# Fitting an antibody to a charged helix and its nonpolar neighbours

How does a binder grip a surface that mixes opposite charges with nonpolar groups? Charged side chains shed water at a cost that suitable partners must repay, while nonpolar ones need a close fit. Our site poses both problems: a helical stretch bearing acids, lysines and leucines lies beside a strand and loops. It belongs to a DNA replication complex GINS family protein from a Candidatus Aenigmatarchaeota archaeon, and the sequence may represent a single domain.

Target: MLTFEMIRKFAHEEKTSSKLVELPKDFFKEVKDYLERKSQVERSKEDLWELESARMVLNDLLEMREKKILIAAFYYVKSGVKPENLIGAEKEFFKKVVESIKELREKRKEEMSDEKKNLTTVAFLESLPAFVGTDMKTYGPFNKGDIATLPEDVAELLLKKGVVRVVNG

Starting antibody Fv: VH: QVQLKESGPGLVAPSQSLSITCTVSGFSVSSYWIHWVRQPPGKGLEWLGVIGRRGSTQYNSALMSRLSINRDNSKSQVFLKLNSLQTDDTAIYYCARLRLSEDDAEDYWGQGTLVTVSA VL: DIQMTQSPASLSASVGETVTITCRASENIGNSVAWYQHKQGKSPQLLVYNADNLDEGVPSRFSGSGSGTQFSLKINSLQPEDFGSYYCQHDLLLPFTFGGGTKLEIK

Structure prediction before any mutation:
């Protein structure tokens, strides 16, 4: 059963460690149960102060973990080192941050290149569903006869498959 | 003579990163799209990603957060990096130059390199 | 992403028999299907590209067919060297995907 003393201990350990600290597997359920128990007691001045203090300490603990997860995602992209002790929704959050960093880095590469030189205008000979190009942009869907300007590498692959033709002046 | 050859670490621990080098000969590595494919033991072929002639990349959607492909044209090499290894990343890894149409160059595959992810 | 559903997952046949392996694409991919043979210990070998074109050096007992979403690989008069695994792959749009494979075993 989670107590205020245990919450303070977890927060202190998180504050003094540079890495994510191990929390119980069902930590968020235990927090929910603790807050429910404390909200149902007769409200002395001391009870109200404990509940508010617990909320503040929990918020601090979770914010410290969020910062560590952001930093861990950065180093995962840089060096491949995966963090330990992610729990619950933190696992999915970490994955999404990693994907976002990679996407940002790809978009920066595009902005620093000469995009005007790498485009090809094609006419579609067949219908195609929507797809994501190598520039991370969504194209289509397209119908037979549609005309579009595509990245050169996307156009190259579609030309090889015979589903588009180059439209020139 | 067109050849592709993979070189990898053999055995790697979980949570570490895998790096595999594809060394090509008989053609310019920047003139063709180079694909990566793997096969886990007892399972089917899985397409991993590609690097294009101008260095653009695209990856298997399920692995995108852990994969990167890079190239060094002066060394005729393509690199595959897979982060945060799990035991189900154990597989034979191939690099390949794929034929997509009648007018394309011929299909060429490396011999493959086995990577085992084990504690 | 475009998915390829391949059947059957395994198939037993005798030398001299004719077998057919099928793939279904989740989207219309025209003729953008390749078929590969993969024997244990070897690299995948392209058999068919663009649904029905045999690659160089592939025996004429192999044939591909289909368009749109339904595709087949047919092997006439099986030979001992034909046993192994077979995969379809779509190559219309990135990312490419393989079917689940068919293991062809001697009966």
């Amino acid at each position: 059963m989670l107590t205020f003393e245990m919450i303070r201990k977890f927060a202190h350990e998180e504050k003094t460690s540079s890495k994510l600290v191990e929390l119980p597997k069902d930590f968020f359920k235990e927090v929910k149960d603790y807050l429910e128990r404390k909200s149902q007691v007769e409200r002395s001045k001391e009870d109200l102060w404990e509940l508010e203090s617990a909320r503040m300490v929990l918020n601090d603990l979770l914010e410290m973990r969020e910062k560590k997860i952001l930093i861990a995602a950065f180093y995962y992209v840089k060096s491949g080192v995966k963090p330990e002790n992610l729990i619950g929704a933190e696992k999915e959050f970490f994955k999404k941050v990693v994907e976002s960093i990679k996407e940002l880095r790809e978009k920066r590469k595009e902005e620093m290149s000469d995009e005007k030189k790498n485009l090809t205008t094609v006419a579609f000979l067949e219908s195609l569903p929507a797809f994501v190009g190598t520039d991370m942009k969504t194209y289509g869907p397209f119908n037979k006869g549609d005309i579009a300007t595509l990245p050169e590498d996307v156009a190259e692959l579609l030309l090889k498959k015979g589903v588009v033709r180059v439209v020139n002046g | 003579q067109v050849q592709l050859k993979e070189s990898g670490p053999g055995l790697v621990a979980p949570s570490q990163s895998l790096s595999i080098t594809c060394t090509v000969s008989g053609f310019s590595v920047s003139s063709y799209w180079i694909h990566w494919v793997r096969q886990p033991p007892g399972k089917g072929l899985e397409w991993l990603g590609v690097i294009g002639r101008r260095g653009s990349t695209q990856y298997n959607s399920a692995l995108m957060s852990r994969l990167s492909i890079n190239r060094d044209n002066s060394k005729s090499q393509v690199f595959l990096k897979l982060n945060s290894l799990q035991t189900d990343d154990t597989a034979i890894y191939y690099c390949a130059r794929l034929r997509l149409s009648e007018d394309d160059a011929e299909d060429y595959w490396g011999q493959g390199t086995l990577v085992t992810v084990s504690a | 992403d475009i998915q390829m559903t391949q059947s059957p997952a395994s198939l037993s046949a005798s030398v001299g028999e004719t077998v057919t392996i099928t793939c279904r694409a989740s989207e219309n991919i025209g003729n953008s299907v390749a078929w590969y043979q993969h024997k244990q210990g070897k690299s995948p070998q392209l058999l068919v590209y663009n649904a029905d074109n045999l690659d160089e050096g592939v025996p004429s007992r192999f044939s591909g067919s289909g368009s749109g979403t339904q595709f087949s690989l047919k092997i006439n008069s099986l030979q001992p060297e034909d046993f192994g695994s077979y995969y379809c792959q779509h190559d219309l749009l990135l990312p490419f995907t393989f079917g689940g494979g068919t293991k062809l075993e001697i009966k």

All structures and binding effects here come from computation, not from measurement. Binder residues carry H: or L: for the heavy or light chain, and unprefixed residues belong to the target. Numbering runs sequentially along each chain. Each candidate adds a mutation to the baseline, the best design so far.

## Candidate 1: H:L100Y

If H:L100Y were made, binding would probably be severely compromised. H:Leu100, in CDR-H3, hydrogen-bonds to Lys161 through its backbone. Tyrosine could in principle keep that bond, yet the candidate cannot be placed reliably on the target. The ring may be too bulky, although the contacts do not establish this. Leucine stays.

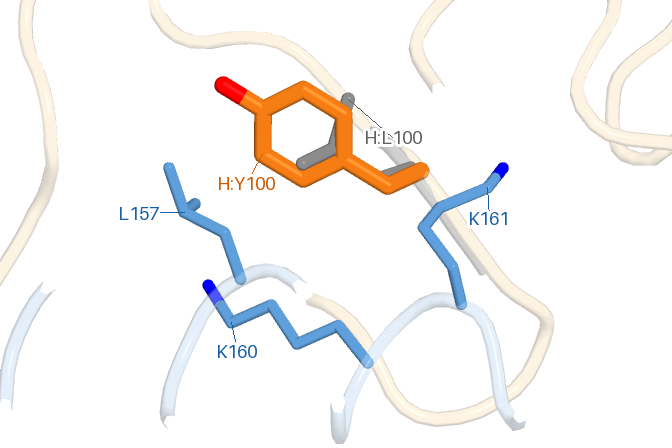
H:L100Y near Leu157, Lys160 and Lys161, with the old side chain in gray, the new one in orange and target residues in blue. Dashes in these pictures mark polar contacts in a single prediction; a bond that most other predictions lack is treated as absent in the text.

## Candidate 2: H:R53Y

Our model suggests that H:R53Y greatly hinders recognition of the target. H:Arg53, in CDR-H2, forms a salt bridge with Glu156, and with tyrosine no dependable binding geometry emerges. A neutral ring presumably cannot replace the positive charge facing this carboxylate. The baseline is unchanged.

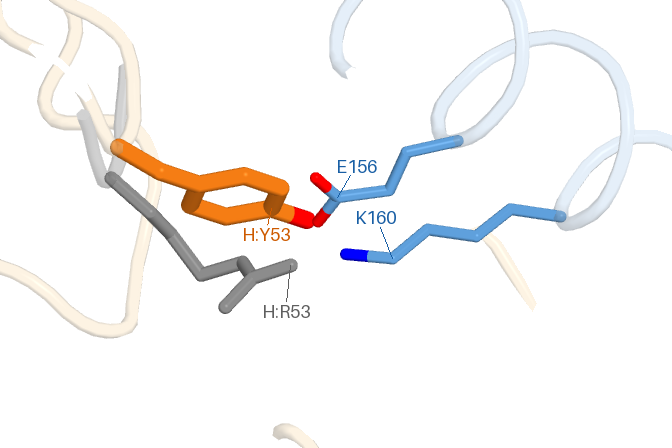
H:R54's neighbouring position, with H:R53Y shown beside Glu156 and Lys160.

## Candidate 3: H:R54T

With H:R54T, the binder is expected to bind far less tightly. H:Arg54, also in CDR-H2, rests against Glu152 and pairs its charge with both Glu152 and Asp153. Threonine is short and neutral, which plausibly leaves these acids without a partner, and the modelled complex becomes uncertain. We keep arginine.

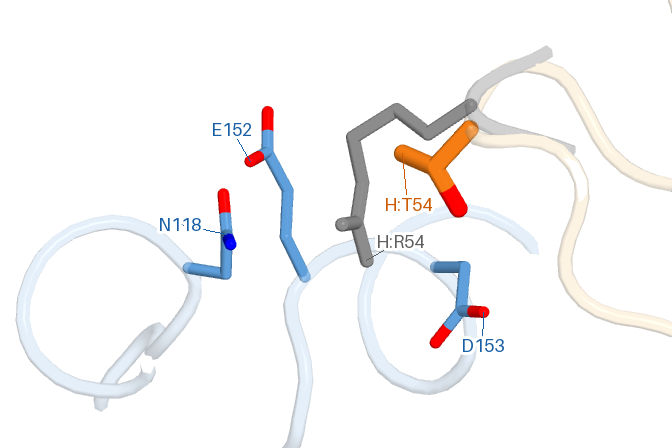
H:R54T with Asn118, Glu152 and Asp153.

## Candidate 4: L:D91Y

L:D91Y probably makes a much worse binder. Here the charges run the other way: L:Asp91, in CDR-L3, supplies the negative half of a salt bridge with Lys161. Tyrosine removes that charge and adds bulk, and either could explain why the candidate finds no convincing position. Aspartate stays.

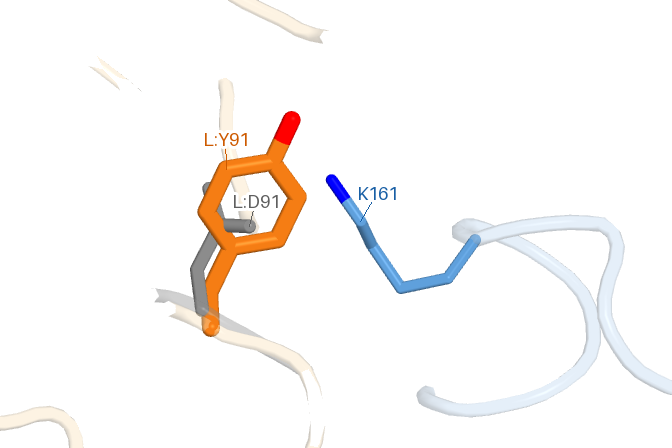
L:D91Y with Lys161.

## Candidate 5: L:L94K

Were L:L94K made, binding would probably suffer badly. L:Leu94, in CDR-L3, makes a hydrophobic contact with Leu157, whereas the lysine version yields no trustworthy arrangement. The likely difficulty is burying a charge against a side chain that cannot compensate for it. The starting design remains the baseline.

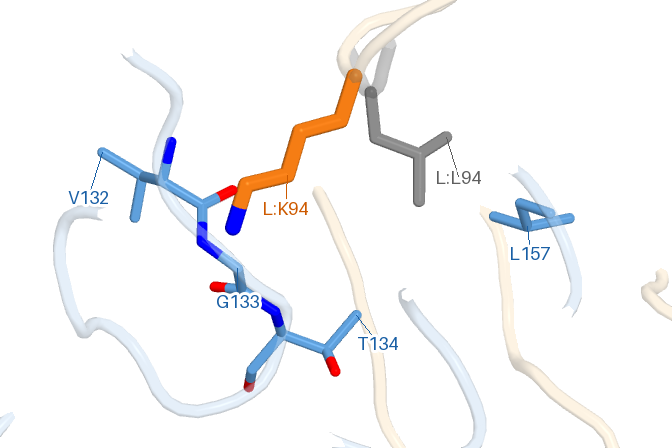
L:L94K with Val132, Gly133, Thr134 and Leu157.

## Candidate 6: H:G52F

The model suggests that H:G52F enhances recognition. H:Gly52, in CDR-H2, has no lasting target contact, but phenylalanine lies against Thr134 and Asp153.

The binder also shifts. H:Trp33 gives up its contact with Asp153 and its hydrogen bond to Glu156 while reaching Lys160, and L:Phe96 now meets Leu157. The gain may come from filling empty space, from the new seating, or from both. This candidate becomes the baseline.

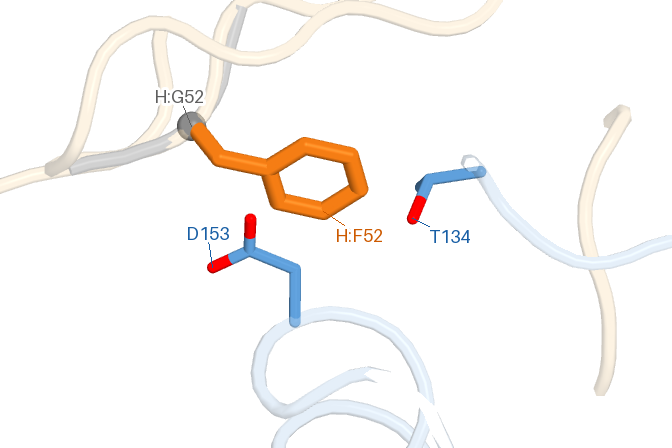
H:G52F with Thr134 and Asp153.

## Candidate 7: L:L94F

With L:L94F, we expect tighter binding. Phenylalanine keeps the contact that leucine makes with Leu157. Elsewhere, H:Ser56 settles against Thr134 and H:Ser101 against Lys160, while H:Arg54 loses its close fit against Glu152. Taken with the lysine result, this suggests that the position needs a nonpolar group and that a broader one fits better. The mutation joins H:G52F in the baseline.

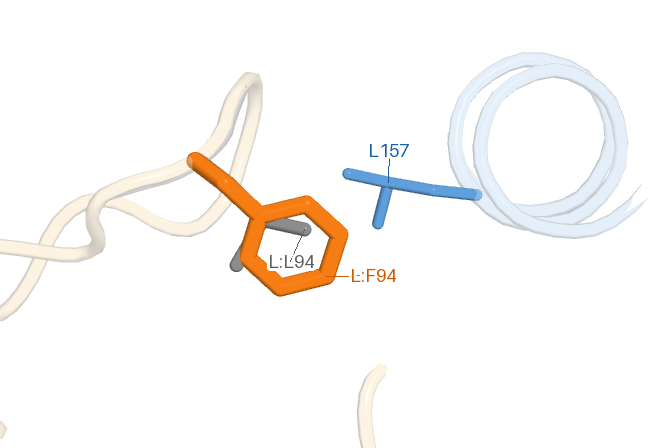
L:L94F with Leu157.

## Candidate 8: H:S30T

H:S30T is probably a neutral change. Neither serine nor threonine at this CDR-H1 position engages the target consistently, so the added methyl group has little to act on. The contact between L:Glu27 and Pro129 disappears without evident cost. Serine stays.

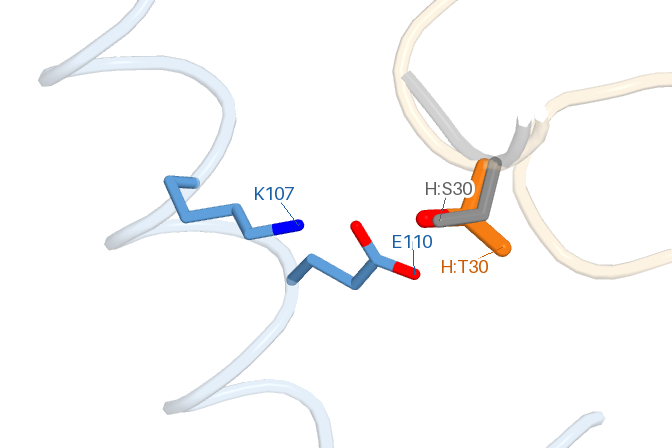
H:S30T with Lys107 and Glu110.

## Candidate 9: L:F96I

If L:F96I were made, binding would probably be compromised. L:Phe96, in CDR-L3, touches Leu157 in the baseline, but isoleucine maintains no target contact. Both are hydrophobic, so reach and shape seem to be what matter. We retain phenylalanine.

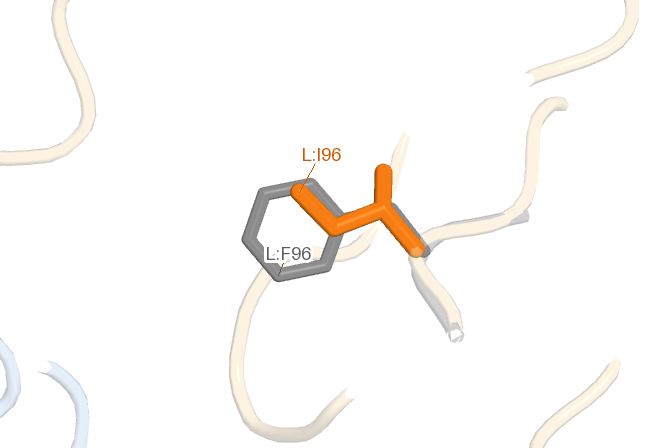
L:F96I, with no target residue near enough to be drawn.

## Candidate 10: H:S56N

Our model suggests that H:S56N has little effect on recognition. H:Ser56, in CDR-H2, hydrogen-bonds to Asp153 and lies against Thr134, and asparagine preserves only the hydrogen bond. Meanwhile H:Arg54 gains contact with Asn118, and L:Glu27 loses Pro129. Either small polar side chain appears able to serve Asp153. The baseline keeps serine.

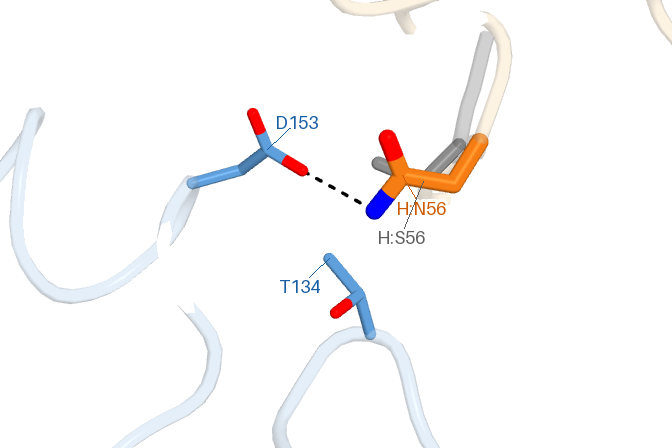
H:S56N with Thr134 and Asp153.

## Candidate 11: H:R54Y

With H:R54Y, much weaker binding is expected. In the present baseline, H:Arg54 forms salt bridges with Glu115 and Glu152. Tyrosine still reaches Glu152 but merely leans against it. Since both a small and a large neutral replacement fare poorly, positive charge is the likely requirement. Arginine stays.

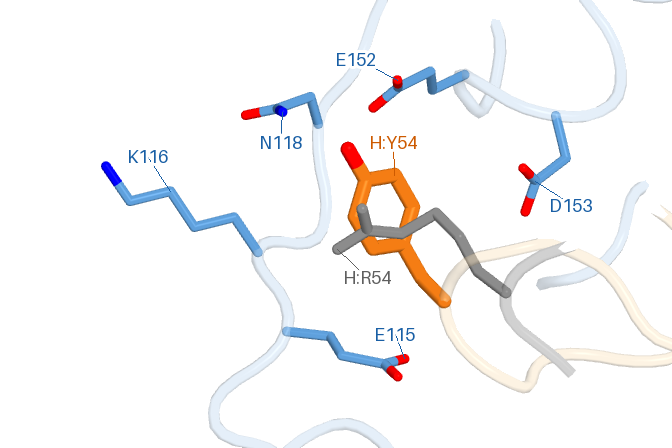
H:R54Y with Glu115, Lys116, Asn118, Glu152 and Asp153.

## Candidate 12: H:Q58F

H:Q58F probably gives a better binder. H:Gln58, in CDR-H2, hydrogen-bonds to the backbone of Val132 and Gly133 and touches Thr134. Phenylalanine gives up those bonds and lies across the same residues, while H:Ser56 loses its contact with Thr134.

An interface hydrogen bond often just replaces one to water, so its net value can be small. Covering this stretch with a ring is apparently worth more. The mutation enters the baseline.

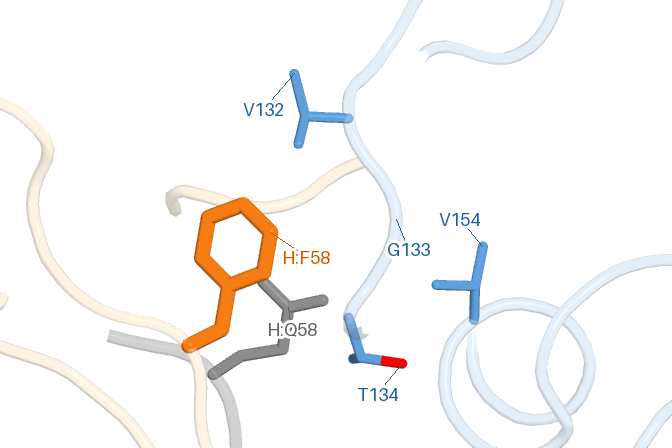
H:Q58F with Val132, Gly133, Thr134 and Val154.

## Candidate 13: L:D55E

If L:D55E were made, binding would probably be much the same. This CDR-L2 mutation lengthens the side chain while conserving its charge, and neither acid makes sustained contact with the target. We keep aspartate.

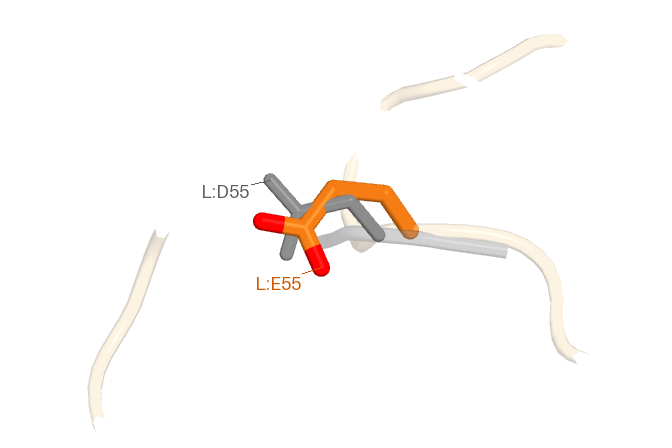
L:D55E, with no target residue within drawing range.

## Candidate 14: H:S30T

On the baseline that now includes H:Q58F, the model again suggests that H:S30T leaves recognition about the same. Threonine just grazes Glu110, where serine has no stable contact. H:Glu102 gains a salt bridge with Lys82, H:Ala105 meets Glu99, and L:Leu92 loses contact with Lys161. These changes bring no net predicted benefit, and serine stays.

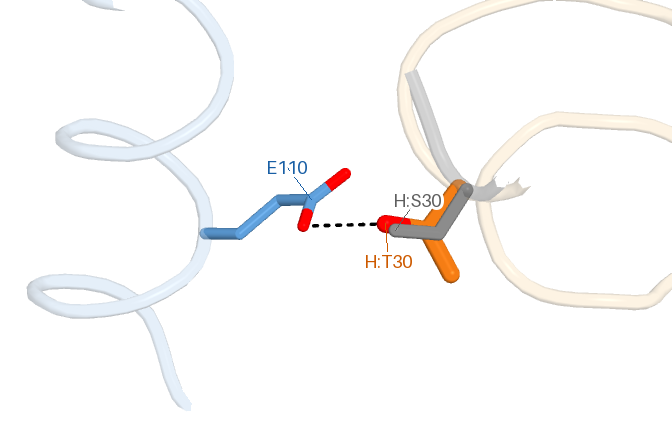
H:S30T with Glu110.

## Candidate 15: L:S32N

With L:S32N, the binder is expected to bind far less tightly. L:Ser32, in CDR-L1, only brushes Lys161, whereas asparagine presses against it and forms a hydrogen bond. L:Asp91 also gains a backbone hydrogen bond and close contact with that lysine.

However, L:Asn50 loses its hydrogen bond to Lys161, and L:Leu92 loses contact with Lys161 and Val163. The new bond seems to disrupt an arrangement that already suits the lysine, though the contacts alone do not explain so large a drop. The baseline stands.

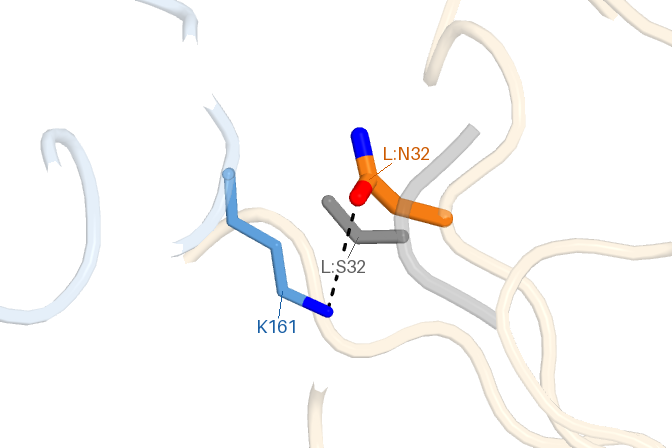
L:S32N with Lys161.

## The resulting design

The best design overall is candidate 12, carrying H:G52F/H:Q58F/L:L94F. It is predicted to bind far better than the start, and its interface is modelled with confidence.

Final sequence: VH: QVQLKESGPGLVAPSQSLSITCTVSGFSVSSYWIHWVRQPPGKGLEWLGVIFRRGSTFYNSALMSRLSINRDNSKSQVFLKLNSLQTDDTAIYYCARLRLSEDDAEDYWGQGTLVTVSA VL: DIQMTQSPASLSASVGETVTITCRASENIGNSVAWYQHKQGKSPQLLVYNADNLDEGVPSRFSGSGSGTQFSLKINSLQPEDFGSYYCQHDLLFPFTFGGGTKLEIK

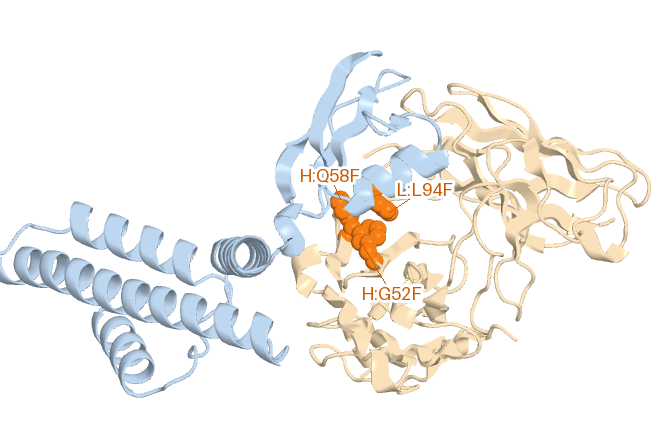
The whole final complex, with the target in pale blue, the binder in pale orange and side chains that differ from the start as orange spheres.

## What this target wants

The predictions favor complementary charges along the helix: H:Arg53 for Glu156, H:Arg54 for Glu152 and L:Asp91 for Lys161. H:Asp104 also pairs with Lys160, although no candidate tests it. A small hydrogen-bond donor at H:56, serine or asparagine, suits Asp153.

Beside these charges, the predictions favor aromatic rings. H:Phe52 covers Thr134 and Asp153, H:Phe58 spans Val132 to Thr134, and L:Phe94 and L:Phe96 join H:Trp33 around Leu157. The untested L:Leu92 and L:Leu93 extend the nonpolar contact toward Leu128, Pro129, Phe131 and Val163.

They argue against trading a salt-bridging residue for a neutral one, putting lysine against Leu157, or shortening L:Phe96 to isoleucine. Near Lys161, they favor keeping H:Leu100 and L:Ser32 over the larger replacements tried. Conservative changes at the peripheral positions H:30 and L:55 are expected to offer little.